# Shaping a minibinder for a LexA DNA-binding domain

The target was a LexA repressor DNA-binding domain-containing protein, named for the bacterial repressor that controls the SOS response to DNA damage. The binding site lay mostly on loops, in two stretches of the chain: one with neighboring histidine and tyrosine residues, the other near the C-terminus.

Target sequence: MNKRQKQIYDYIKKFIADNHYSPSIREITDGVGLKSSSTVHGHLDRMREKGYITFIDTCSRTLQIIE

The binder was a 94-residue miniprotein that faced this site with two helices.

Starting sequence: SRAEKLDRKLRLLYLNHRNYLKYAQKLLREGAPPRKIIKYARRVIQIAEDNLREIEKAMRRTKDKKAFRKLKKMERKLKKILRKLKKVIRKAKQ

Predicted starting complex, target first:
């Protein structure tokens, strides 16, 4: 994972630990200080390909961390 | 394969919602404040309803009988989880 992807990963992990459901892409975007949700989605796609996370593209709030 | 991808996708979706139900039930068993239980259950009910709509859309669009049956089974599982989440809310209000 690059530096930005590690930041996103840690945010998702903390969000799920605190809330007991997954963040939306918008919540991640705001939480890591980015302006573009499409940039975050691109990171999430690459992180999923590499096995760091799982999610279902068309389904709401299905992000999970793979530890 | 497409069938294996659909199976994996539906299994992941079910596990997410099953875990939401388990946590809502845990809050109830532990005697968490009713407002906390209701707030959480309402949030995860909304998530389940959004995903149920996506499942229903997929059922209308698919022409594959095997895919339809898998989606229908998932629809039933999500509806069952929804009924149980609503029961958690009712118990928290008592």
């Amino acid at each position: 994972m690059n530096k930005r992807q590690k930041q996103i990963y840690d945010y998702i992990k903390k969000f799920i630990a605190d809330n007991h459901y997954s963040p939306s892409i918008r919540e991640i975007t705001d939480g890591v200080g980015l302006k573009s949700s499409s940039t975050v989605h691109g990171h999430l796609d690459r992180m999923r390909e590499k096995g760091y996370i799982t999610f279902i593209d068309t389904c709401s709030r299905t992000l999970q961390i793979i530890e | 394969s497409r069938a294996e991808k659909l199976d994996r996708k539906l299994r992941l979706l079910y596990l997410n919602h099953r875990n939401y139900l388990k946590y809502a039930q845990k809050l109830l068993r532990e005697g968490a404040p009713p407002r906390k239980i209701i707030k959480y259950a309402r949030r995860v009910i909304q998530i389940a309803e959004d995903n149920l709509r996506e499942i229903e859309k997929a059922m209308r669009r698919t022409k594959d009988k095997k895919a339809f049956r898998k989606l229908k089974k998932m629809e039933r599982k999500l509806k069952k989880i929804l009924r149980k989440l609503k029961k958690v809310i009712r118990k928290a209000k008592q």

All structures were modelled, and it was computation, not experiment, that judged whether a replacement strengthened binding, weakened it or left it alone. Each candidate was made from the running best, initially the starting design, and compared with it.

## Helix 2 across the target's loops

The first candidate, N51W, had a strongly negative predicted effect. On binder helix 2, N51 had rested against target C59 and S60 and hydrogen-bonded to the S60 backbone. Tryptophan touched target C59 and T62 but gave up that bond, and binder L13 lost its own contact with C59. The large ring probably fitted poorly where a small amide had sat close to the loop.

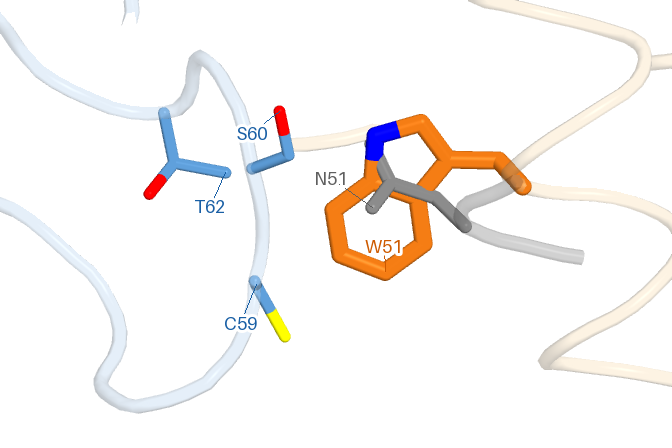
N51W beside target C59, S60 and T62, with the old side chain in gray, the new one in orange and target residues in blue. Here and below, any dashes link polar atoms that lie close in one sampled model; the text goes by what most predictions agree on, which may be fewer bonds.

With R43L, predicted binding was essentially unchanged, and the replacement was not kept. The arginine, also on helix 2, had hydrogen-bonded to target Y21 and formed a salt bridge with target E27, but lay near the positive charge of target R61. Leucine kept only the packing on Y21, while binder Y40 and V44 lost touch with that ring. Relief from charge repulsion may have offset the losses.

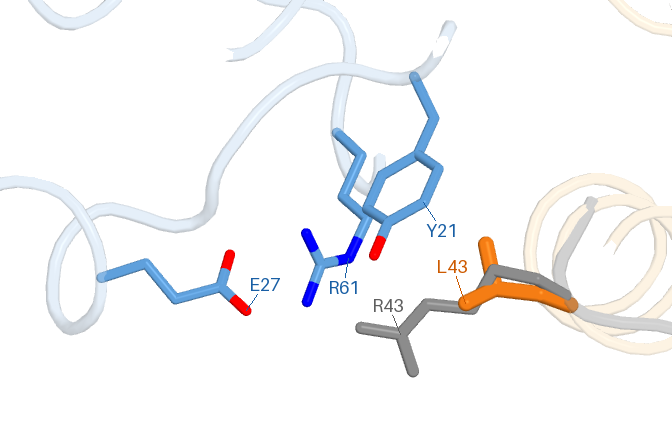
R43L with target Y21, E27 and R61.

## Helix 1 at the target's H20

Y23R reduced predicted binding. On binder helix 1, Y23 had both leaned on target H20 and hydrogen-bonded to it, and arginine did the same. The contacts alone did not explain the drop, though a rigid aromatic ring may suit the histidine better than a flexible, charged chain.

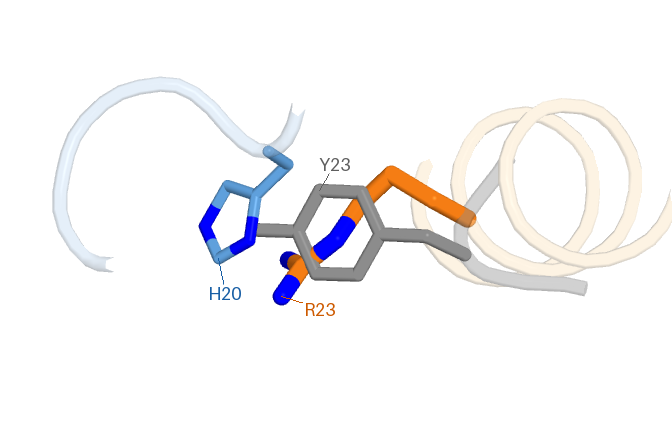
Y23R next to target H20.

For Y23M/A32E, the predicted effect was negative. Methionine still lay against target H20, but without the hydrogen bond. Binder position 32, in a loop, made no lasting contact with the target as either alanine or glutamate. Losing the tyrosine therefore seemed the likelier cause, although neither replacement was tested alone.

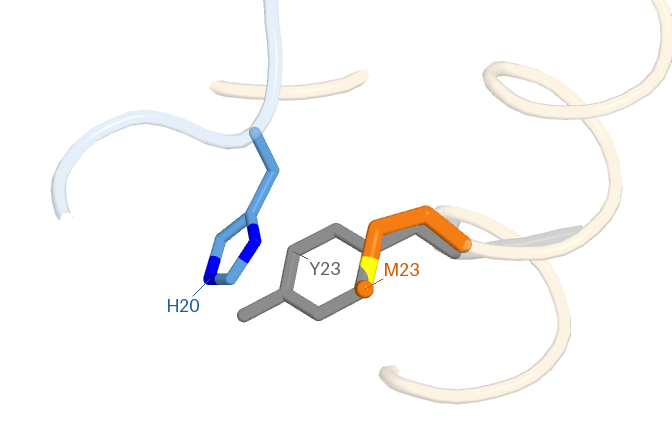
Y23M next to target H20.

## Helix 1 along the C-terminal stretch

N16Y left predicted binding about level and was not carried forward. Binder N16 had hydrogen-bonded to target Q64 and to the backbone of target T62. Tyrosine lay against both residues and found a different hydrogen-bond partner in target T54, apparently an even trade.

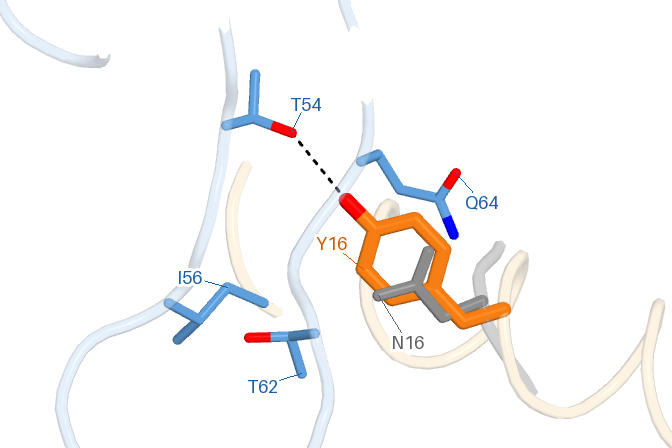
N16Y among target T54, I56, T62 and Q64.

L13Y sharply reduced predicted binding. Binder L13 had nestled against target I56 and C59, whereas tyrosine touched C59 and T62. The disturbance spread: binder Y20 lost its hydrogen bond to the backbone of target R61, and binder N51 lost both its contact with target C59 and its bond to the S60 backbone. The bigger side chain may have eased the helices away from the loop.

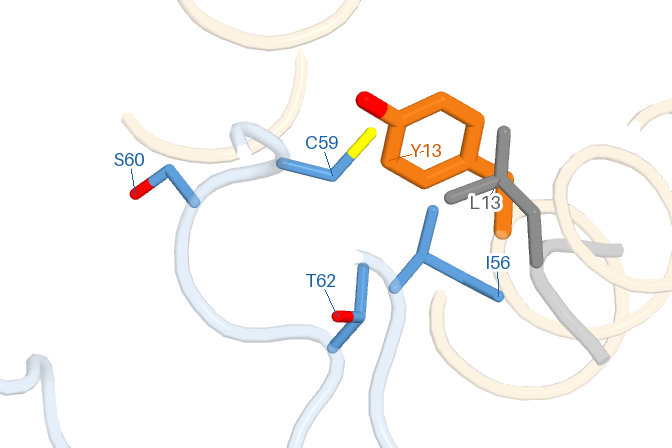
L13Y with target I56, C59, S60 and T62.

The predicted effect of L13H/R43K was strongly negative. Histidine kept the contact with target I56 but exchanged C59 for T62. Lysine stayed against target Y21 and near the like charge of R61, without arginine's hydrogen bond or salt bridge. Elsewhere, binder Y20 gained a bond to the target's S22 backbone and binder E54 met target T58, while binder Y40 lost contact with target Y21. The result fitted a preference for leucine at position 13, but either replacement could have contributed.

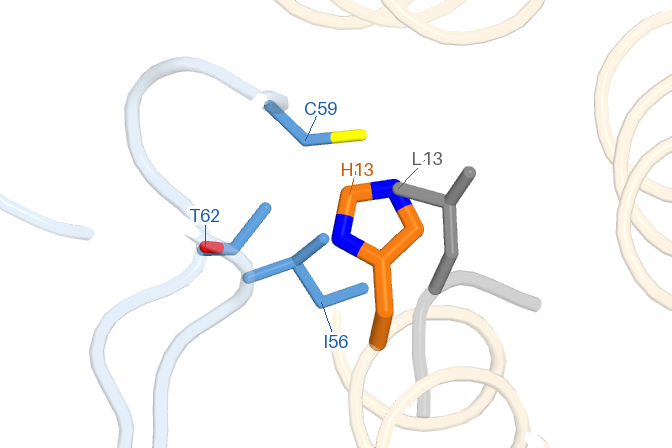
L13H with target I56, C59 and T62.

## The two ends of the helix 1 contact surface

K9L/Y23R lowered predicted binding. Leucine at binder position 9 rested on target I56 as lysine had, and R23 again kept both kinds of contact with target H20. Since Y23R had been unfavorable alone, it could have accounted for this result, and K9L brought no evident rescue.

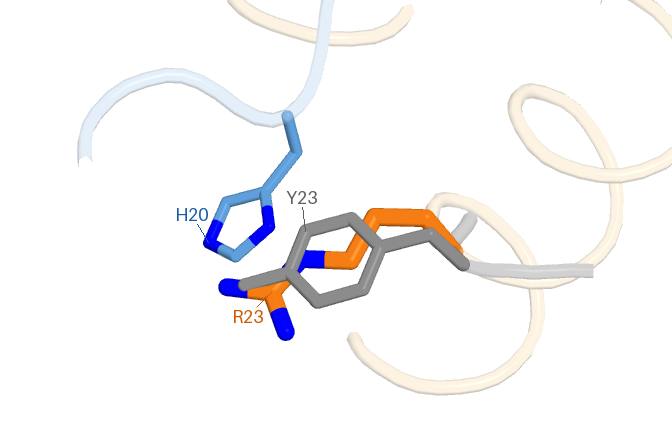
The Y23R replacement of K9L/Y23R, beside target H20.

## The target's backbone at S60 and R61

N51Y had a negative predicted effect. Tyrosine retained the contact with target C59 but lost S60, including the backbone hydrogen bond, and binder Y20 no longer bonded to the backbone of target R61. As with tryptophan, an aromatic ring seemed too bulky to take over asparagine's role.

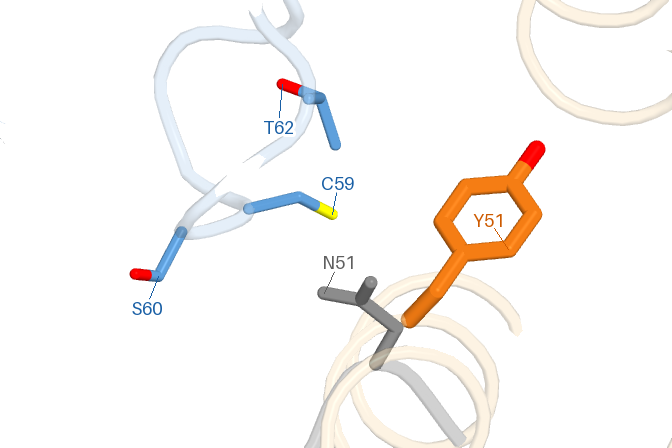
N51Y near target C59, S60 and T62.

Y20R improved predicted binding, and this candidate became the running best. Like the tyrosine before it, the helix 1 arginine lay against target Y21 and hydrogen-bonded to the backbone of target R61. The added contact was on the other helix, where binder I47 now reached target S60. Arginine offers several hydrogen-bond donors on a flexible chain, so it may have held the backbone while letting the binder settle closer.

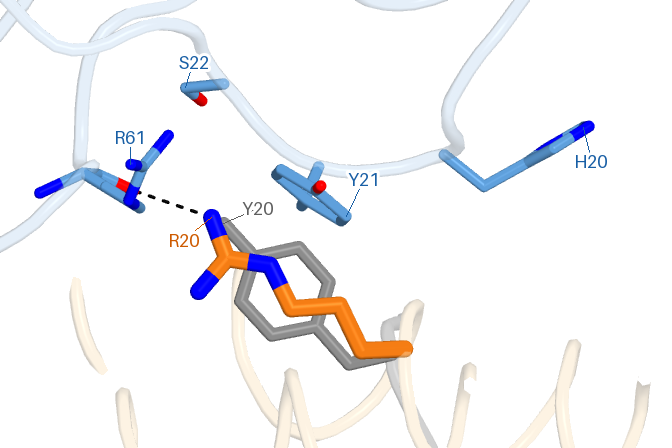
Y20R with target H20, Y21, S22 and R61.

Built on that design, I47L/N51L greatly reduced predicted binding. Binder I47 had touched target Y21, S60 and R61, linking the two parts of the site, while binder N51 had bonded to the S60 backbone. The new complex could not be modelled reliably, so its contacts were unknown. A leucine side chain cannot make asparagine's hydrogen bond, but the altered branching at position 47 might also have mattered.

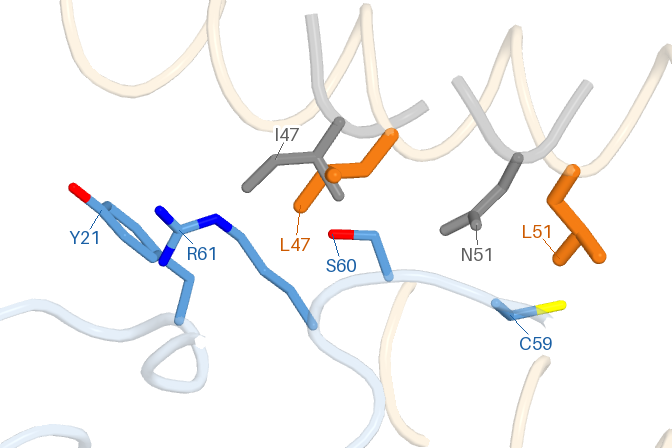
I47L/N51L with target Y21, C59, S60 and R61.

For Y23R/N51H, predicted binding fell steeply. R23 preserved the contacts with target H20, and H51 still touched target C59 and bonded to the S60 backbone, though it no longer packed against S60. Binder I47 also lost S60, binder L13 shifted from target C59 to I56, and binder R43 gained a salt bridge to target E27. Y23R probably contributed, so histidine's share was uncertain. Keeping the hydrogen bonds was evidently not enough for this pair.

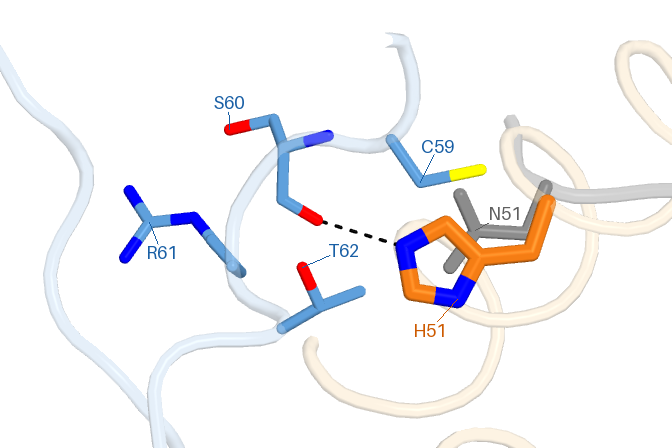
N51H with target C59, S60, R61 and T62.

## The rim of the interface

E54F was roughly neutral for predicted binding and was not kept. On binder helix 2, E54 had only grazed target T58. Phenylalanine spread over target T58, C59 and S60, but binder N51 lost its contact with C59. The ring may have gained surface at its neighbor's expense.

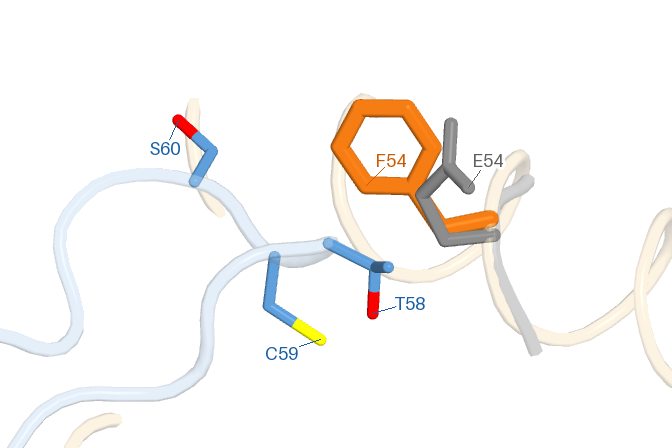
E54F beside target T58, C59 and S60.

K9I/Y23K had a large negative predicted effect. Binder K9 had rested on target I56, and binder Y23 had engaged target H20. With both replaced, no dependable binding arrangement emerged from which to read new contacts. The outcome matched the direction of the other candidates lacking Y23, although a cost from K9I could not be excluded.

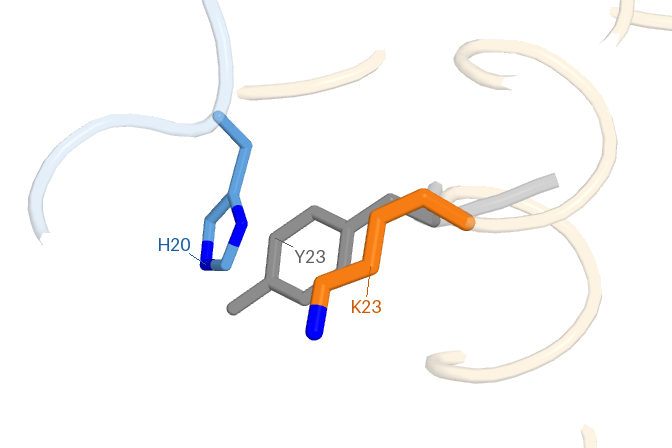
Y23K with target H20.

K9D/R43T had a positive predicted effect, and both replacements joined Y20R in the running best. Aspartate kept lysine's contact with target I56, and threonine kept arginine's contact with target Y21. In the preceding running best, binder R43 had sat near target R61 without a compensating salt bridge to E27, so threonine plausibly removed a repulsion at little cost. However, R43L had been neutral in the starting design, and the charge reversal at position 9 was never tested separately, so the gain could be assigned only to the pair.

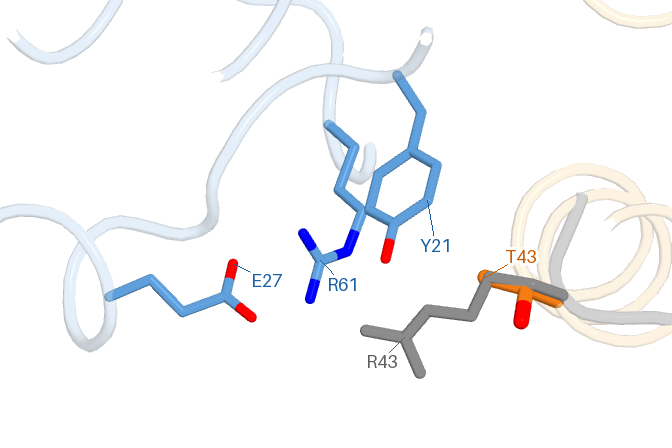
R43T with target Y21, E27 and R61.

## Helix 1 at the target's Q64

With N16V, predicted binding improved, and the replacement was kept. By this stage, binder N16 touched and hydrogen-bonded to target Q64 but lacked its earlier bond to the T62 backbone. Valine kept only the packing on Q64, while binder L13 regained target I56 and binder R20 gained a hydrogen bond to target S22. A compact nonpolar side chain is cheaper to remove from water than an amide, and it may also have helped its neighbors sit better.

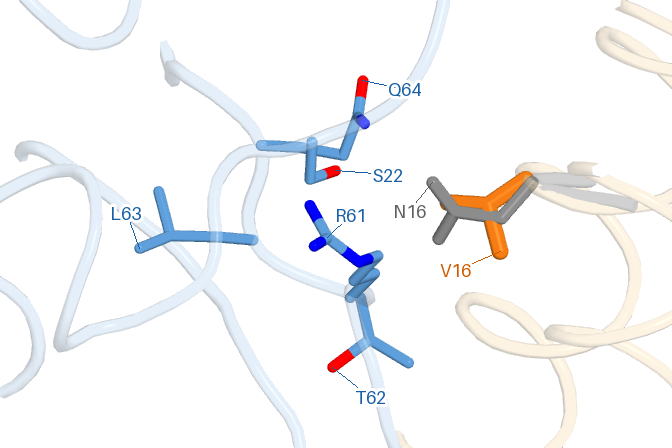
N16V with target S22, R61, T62, L63 and Q64.

## The interface as a whole

The best design overall carried K9D/N16V/Y20R/R43T. Its predicted binding was greatly improved over the start, and its interface was modelled with confidence.

Final sequence: SRAEKLDRDLRLLYLVHRNRLKYAQKLLREGAPPRKIIKYARTVIQIAEDNLREIEKAMRRTKDKKAFRKLKKMERKLKKILRKLKKVIRKAKQ

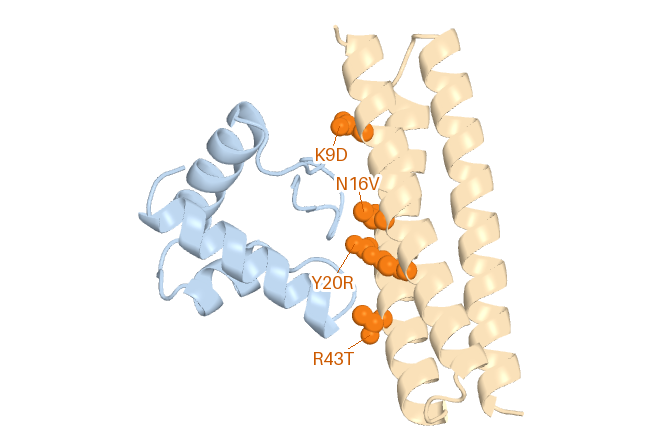
The final complex, with the target in pale blue, the binder in pale orange and the side chains that differ from the start as orange spheres.

Along the target's C-terminal stretch, the predictions favored modestly sized aliphatic side chains on helix 1: L13 against target I56 and C59, and V16 against target Q64. Binder L12, never varied, covered target T54, F55, I56 and Q64. They also favored hydrogen-bonding side chains facing the loop backbone, with a small asparagine at binder position 51 for target S60 and arginine at position 20 for target R61.

At target H20 and Y21, the favored design kept two binder tyrosines, Y23 and the untested Y40, while binder I47 bridged the two parts of the site. Aspartate at position 9 and threonine at position 43 were preferred, as a pair, to the original positive residues.

The changes to avoid, by these predictions, were putting rings at binder positions 13 or 51, replacing I47 and N51 together with leucines, and giving up the tyrosine at position 23. Aromatic bulk at binder positions 16 and 54 was tolerated but brought no predicted gain.